# A nanobody against a Par3/HAL N-terminal domain

## The starting design

Our binder is a nanobody, and our target is a Par3/HAL N-terminal domain-containing protein from the Saprolegniaceae, possibly just one domain of it. Every structure here, and every gain, loss or tie, is computed rather than measured.

Target: MAPREDNLKIMVLSRPALAVHVLEKVIVVSCGTGSQRIQWLGHVGIARYDETRLQGWLQLGQPVKITTSAGTLLNASDVICEVLHDKEHVYVEPSRRP

Starting nanobody: QVQLQESGGGSVQPGGSLTLSCAASGYTDGIELMGWFRQAPGKENEGVAAISVSRGTTTYADSVKGRFTISRDNAKDTVYLRMNSLKPEDTAIYYCASLVDYPDEGYMYMYWGQGTQVTVSS

Structure prediction before any mutation:
Amino acid sequence: MAPREDNLKIMVLSRPALAVHVLEKVIVVSCGTGSQRIQWLGHVGIARYDETRLQGWLQLGQPVKITTSAGTLLNASDVICEVLHDKEHVYVEPSRRP
Amino acid sequence: QVQLQESGGGSVQPGGSLTLSCAASGYTDGIELMGWFRQAPGKENEGVAAISVSRGTTTYADSVKGRFTISRDNAKDTVYLRMNSLKPEDTAIYYCASLVDYPDEGYMYMYWGQGTQVTVSS
Repeated sequence: MAPREDNLKIMVLSRPALAVHVLEKVIVVSCGTGSQRIQWLGHVGIARYDETRLQGWLQLGQPVKITTSAGTLLNASDVICEVLHDKEHVYVEPSRRP
Repeated sequence: QVQLQESGGGSVQPGGSLTLSCAASGYTDGIELMGWFRQAPGKENEGVAAISVSRGTTTYADSVKGRFTISRDNAKDTVYLRMNSLKPEDTAIYYCASLVDYPDEGYMYMYWGQGTQVTVSS
């Protein structure tokens, strides 16, 4: 009873995958082709801050500032794949703190 | 774009009940989350209750758990907030909000209704 080998390997199309820092938590966000905007990334980070995906939305409000590890302020309309690399870290400042 | 219209606000005595409604129109296919926020005079806007459109999961602020219930009618793109055992500290303008995903444009946007007043007083 050989294990089946033709199982679709889960081919994670993980280009880019970003480490999104929201307060003390780090959320890994897979961006596919990275065609989304920086503000999208901020909303996703906040929405996924807690395990239920809803407490961040209720408690932290909206992304107001997104920066790189180097401290560079990213424009909300920037396209992810044009300004960030795979595995890069970004830091999201929410409009509210718990 | 998404438009949100609240209704159902009003005045009630402590211990009373109200049900708020929020009807969504426009690009409703992109709605990921819907919920209620409130702002009392002199206070910051606070989240009250939220529902995931795709999963139906709900969450609540601690101050309203057990008293408020959020629900959604998928056929009408409408969410409801049933508020029981109302207290004076629940007095606020209640805003419906939605988080909307625009995958073709690569952004999300948060939309707000105009708000509906809830007043709890003797």

Numbering runs sequentially along each chain, without an antibody scheme.

The nanobody sits against a largely helical surface. Its L33 in CDR1, F37 in the framework, A50 in CDR2, and A97, L99 and M110 in CDR3 gather around target W57. Farther along CDR3, M108 rests on target W40, H43 and V44, while G106 pairs its backbone with target R37. Binder T59 and N45 hydrogen-bond to target Q55 and R96, respectively.

Each step mutates the best design so far, which we call the reference.

## The edges of the interface

We begin with S98G+G106A, both in CDR3, and the predicted interaction suffers badly. Binder S98 only grazes target W57, while G106 makes the backbone hydrogen bond with target R37. The variant has no reliable pose. Perhaps the loop needs glycine's freedom at 106, but the two mutations cannot be separated.

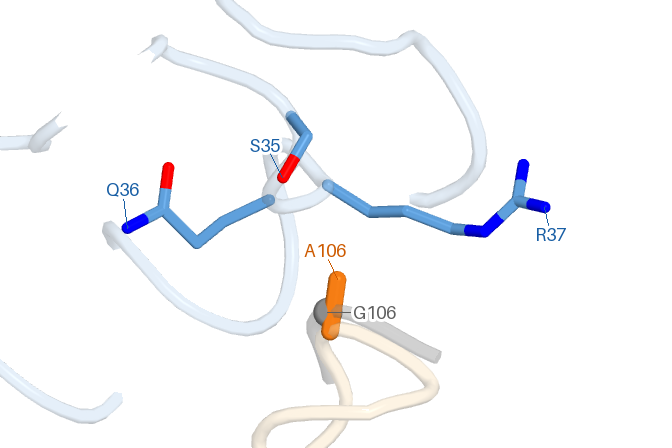
G106A near target S35, Q36 and R37, with the old side chain in gray, the new in orange and target residues in blue. The close-ups each come from a single predicted structure, whose polar contacts are dashed; some don't hold up in repeat predictions, and the text doesn't count them.

Once M34F+D101V is introduced, modelled binding weakens sharply. In the reference, M34 in CDR1 brushes target W57 and D101 in CDR3 brushes target W40. Such faint contacts do not explain why the model can no longer place the nanobody; a disturbance of its own fold is one possibility.

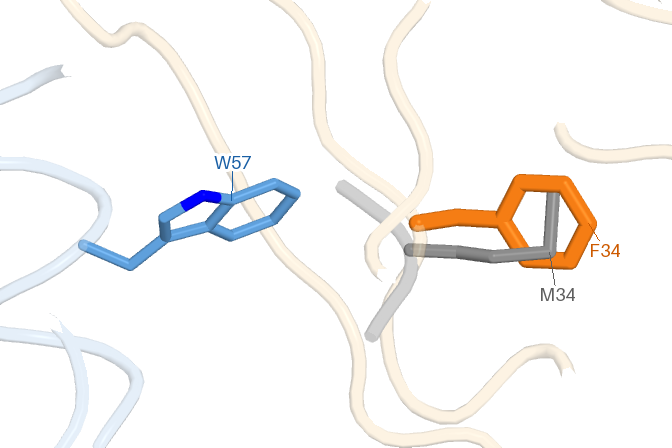
M34F beside target W57.

Variant Y109H behaves, in the prediction, much like the reference. This CDR3 tyrosine hardly reaches target Q39, and histidine makes no lasting contact, so the position seems to contribute little directly. Elsewhere, binder T59 trades its hydrogen bond to target Q55 for packing. We keep the starting design.

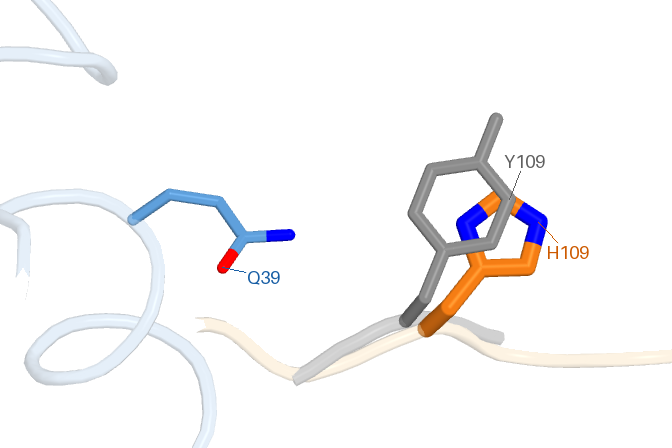
Y109H near target Q39.

## Around target W57

The L33G+L99Y variant is predicted to engage the target far less strongly than the reference. Binder L33 lies against target L54 and W57, and L99 against target H43 and W57. One leucine loses its side chain while the other becomes a bulky, polar-tipped ring, and no dependable pose remains.

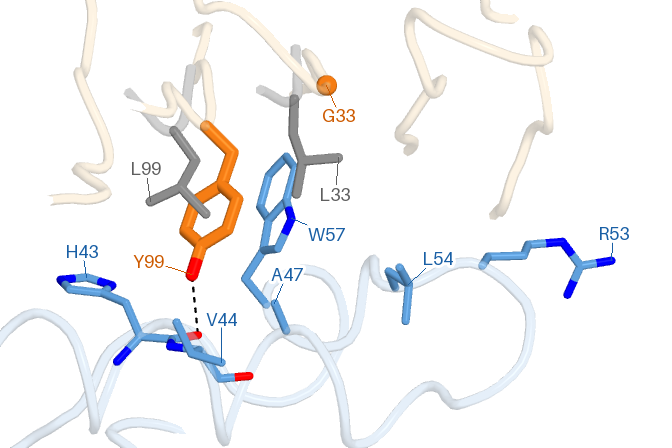
L99Y and L33G among target H43, V44, A47, R53, L54 and W57.

With L99F alone, the computed interaction also suffers greatly, and the pose becomes uncertain. Here we can blame one position. Phenylalanine is hydrophobic like leucine, so the likely problem is fitting a broad, rigid ring against target H43 and W57.

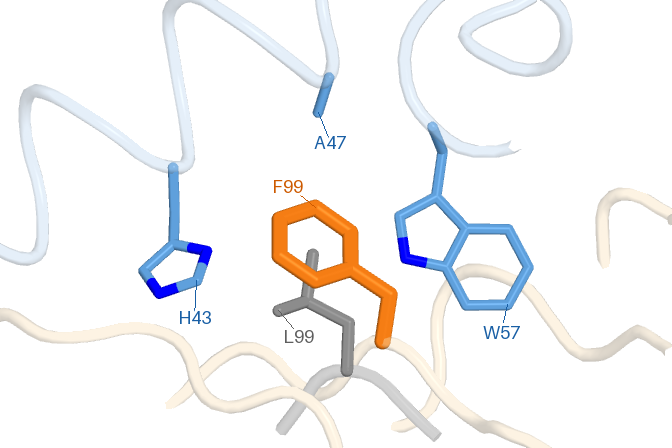
L99F with target H43, A47 and W57.

Once we introduce L33F+L99I, predicted binding falls steeply, leaving no trustworthy pose. Both side chains stay hydrophobic, but 33 grows and 99 branches closer to the backbone. Either could spoil the fit around target W57.

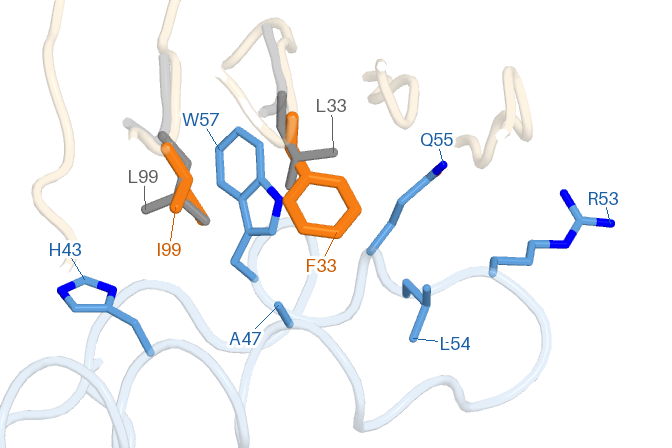
L33F and L99I with target H43, A47, R53, L54, Q55 and W57.

Variant L33A comes out of the model as a severely compromised binder, with no settled placement. This isolates position 33: a methyl group is probably too short to cover target L54 and W57 as leucine does.

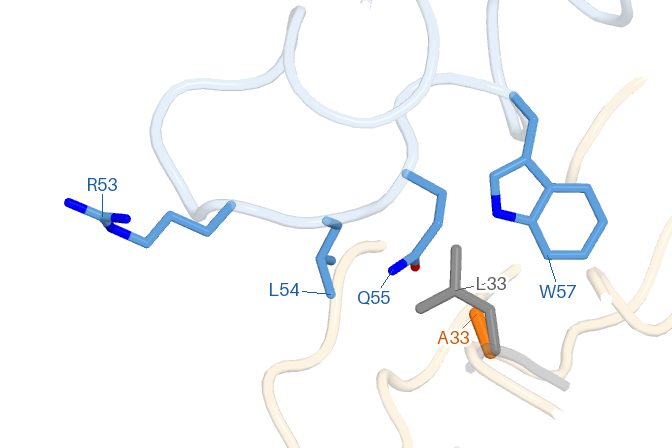
L33A near target R53, L54, Q55 and W57.

The A50W+Y109T variant is expected to bind much less strongly than the reference, and has no convincing pose. Binder A50 already touches target L54, W57 and L58 with just a methyl, so tryptophan may have no room. The threonine, replacing a tyrosine that skims target Q39, could also contribute.

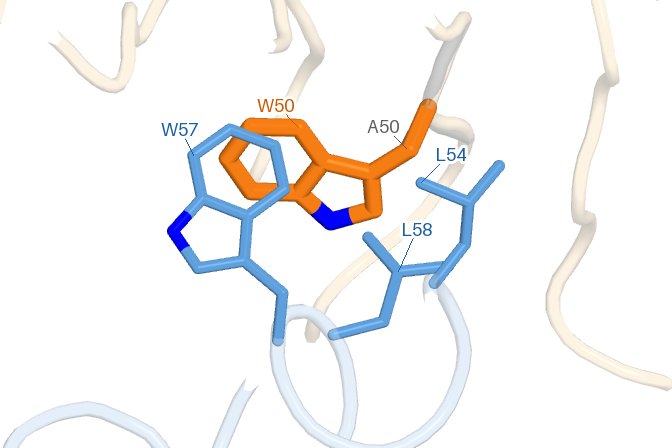
A50W laid onto the reference pose, with target L54, W57 and L58.

## From target W57 across to W40 and R37

With L33I+D101E, the predicted interaction benefits. Isoleucine preserves leucine's size and its packing on target L54 and W57. Glutamate, a carbon longer than aspartate, turns a glancing contact with target W40 into packing and a hydrogen bond. The backbone of binder Y60 also gains a hydrogen bond to target Q55. Extra reach at 101 is a plausible explanation, though neither mutation is tested alone. This variant becomes the reference.

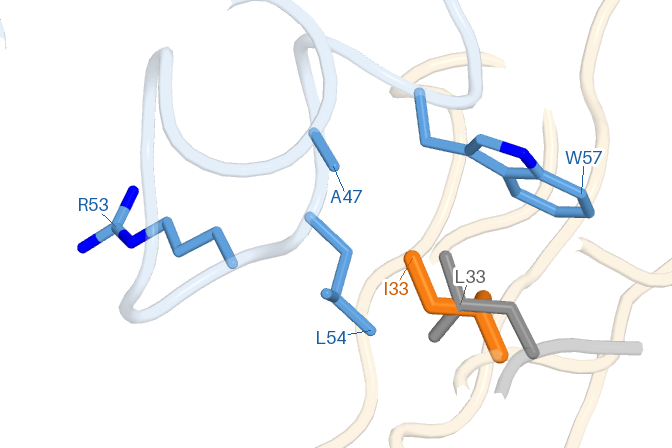
L33I with target A47, R53, L54 and W57.

Once Y107V+Y109T is introduced, computed binding weakens drastically and the pose is in doubt. Binder Y107, in CDR3, packs against target R37 and Q39, which valine may be too short to reach. Both mutations also put branching next to the backbone, which might reshape the loop.

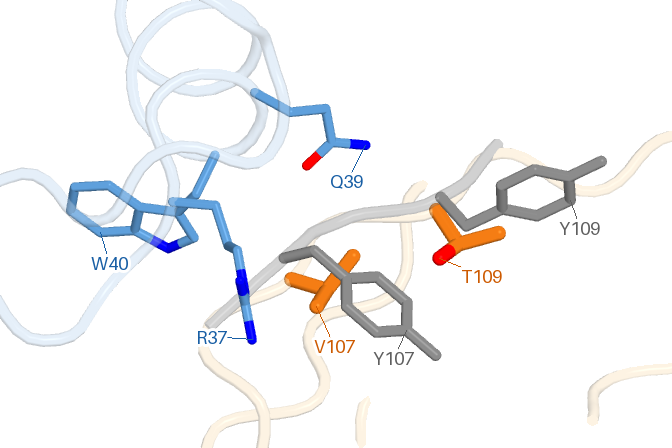
Y107V and Y109T laid onto the reference pose, with target R37, Q39 and W40.

Variant M110N is predicted to be an improved binder. Methionine packs against target W57 and Q62; asparagine instead hydrogen-bonds to W57. Tryptophan offers a ring NH as well as a hydrophobic face, and a small amide plausibly suits that polar edge. The gain comes even though binder L99 loses contact with target H43. We carry N110 forward.

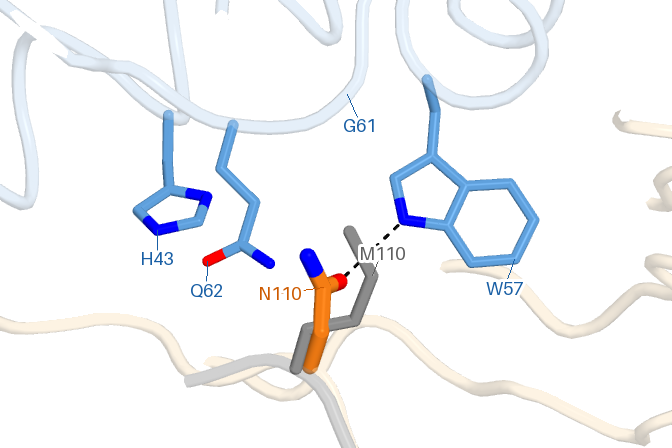
M110N with target H43, W57, G61 and Q62.

In the model, the Y107R+Y109M variant engages the target far more strongly than the reference. Arginine keeps tyrosine's packing on target R37, gives up Q39, and brings like charges close together. Methionine at 109 makes no persistent target contact. These contacts do not explain the gain, and we cannot credit either mutation alone. Both join the reference.

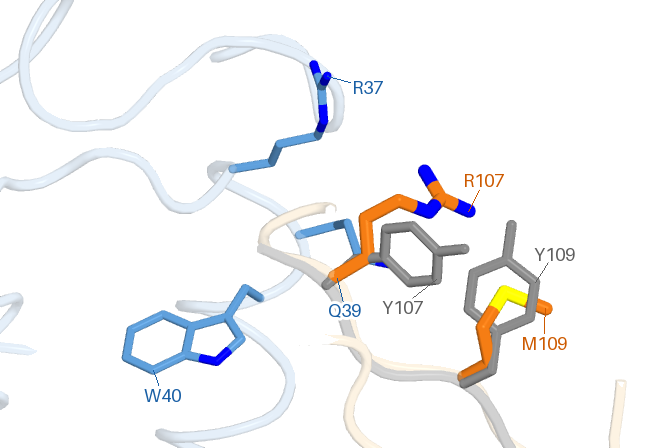
Y107R and Y109M with target R37, Q39 and W40.

## The helical face from target L54 to L58

With G35Q, the modelled interaction suffers heavily, and no credible pose emerges. This CDR1 glycine only just meets target W57. Its lack of a side chain may be what leaves room for the tryptophan, room that glutamine would fill.

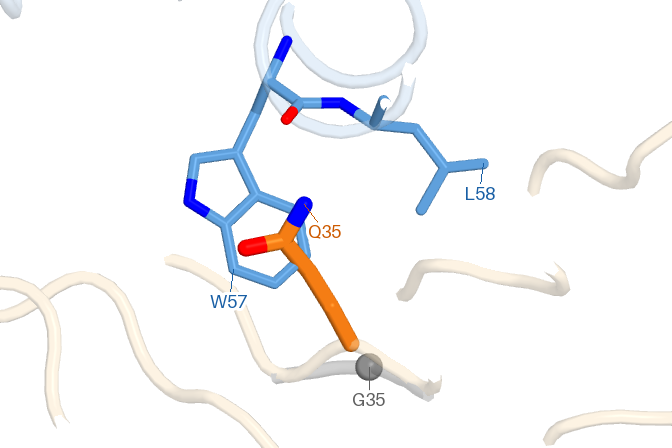
G35Q laid onto the reference pose, with target W57 and L58.

Once T59Y is introduced, predicted binding persists essentially unaltered. Threonine, in CDR2, packs on target L54 and Q55 and hydrogen-bonds to Q55. Tyrosine loses that bond but extends the packing to target L58, apparently an even trade. The reference keeps T59.

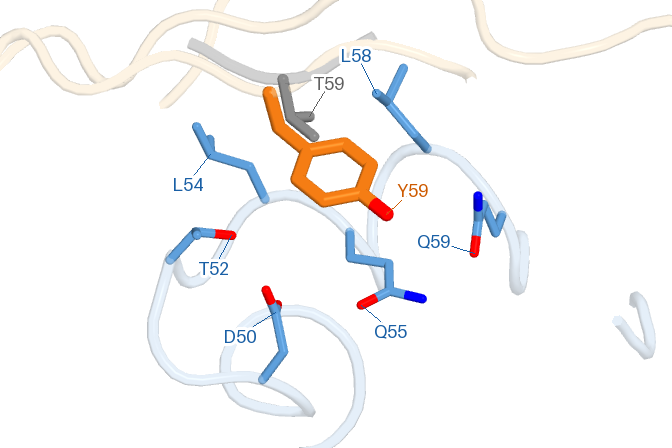
T59Y with target D50, T52, L54, Q55, L58 and Q59.

Variant A50F+N110L behaves as a much poorer binder in the prediction, without a secure pose. A ring again replaces the alanine nestled against target L54, W57 and L58, while leucine cannot make asparagine's hydrogen bond to W57. Crowding, the missing bond or both could be responsible.

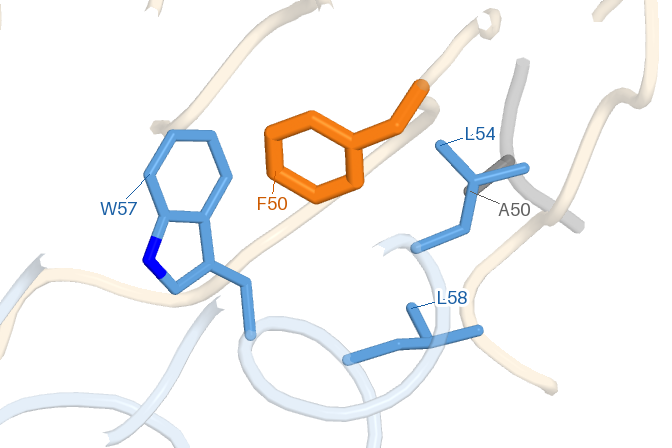
A50F with target L54, W57 and L58.

## CDR3 between the target's tryptophans

The L99F+E101Y variant is computed to bind far less strongly than the reference, and cannot be placed with confidence. It alters the leucine on target W57 and removes the carboxylate bonded to target W40. Since L99F alone is damaging in the starting design, we learn little about tyrosine at 101.

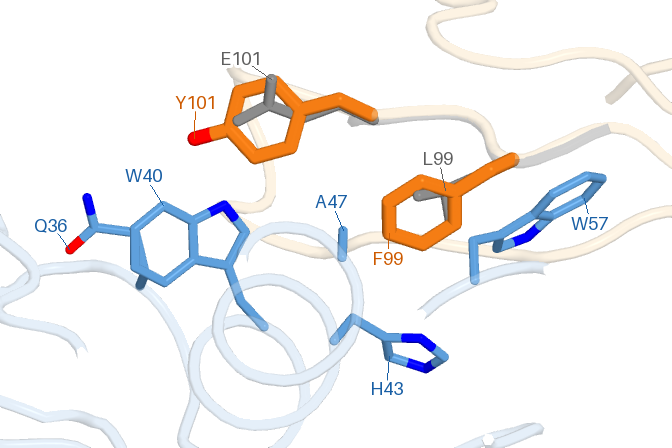
L99F and E101Y laid onto the reference pose, with target Q36, W40, H43, A47 and W57.

## What this target wants

The best design overall carries L33I+D101E+Y107R+Y109M+M110N. It is predicted to bind far better than the start, with a confidently modelled interface.

Final nanobody: QVQLQESGGGSVQPGGSLTLSCAASGYTDGIEIMGWFRQAPGKENEGVAAISVSRGTTTYADSVKGRFTISRDNAKDTVYLRMNSLKPEDTAIYYCASLVEYPDEGRMMNYWGQGTQVTVSS

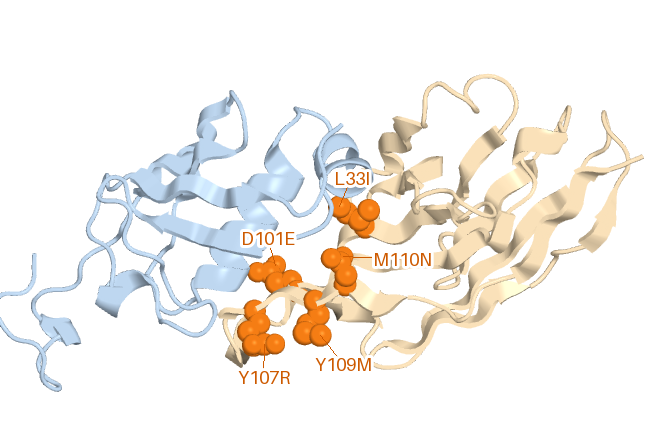
The final complex, with the target in pale blue, the binder in pale orange and side chains that differ from the start as orange spheres.

The predictions favor a close fit around target W57 and its neighbors L54 and L58. On the binder, that means leucine or isoleucine at 33, leucine at 99, glycine at 35, alanine at 50, and asparagine at 110 for a hydrogen bond. Binder F37 and A97 also pack here, though neither is varied.

Toward target W40 and R37, the favored design has glutamate at 101 to reach the tryptophan, glycine at 106 for backbone pairing, and arginine at 107 together with methionine at 109. Binder M108 on target W40, H43 and V44, and N45 on target R96, remain in place but untested. Position 59 accepts threonine or tyrosine.

The predictions argue against shrinking 33, filling 35 with glutamine or putting an aromatic ring at 99. Large rings at 33 or 50 are also suspect, although they appear only alongside other mutations.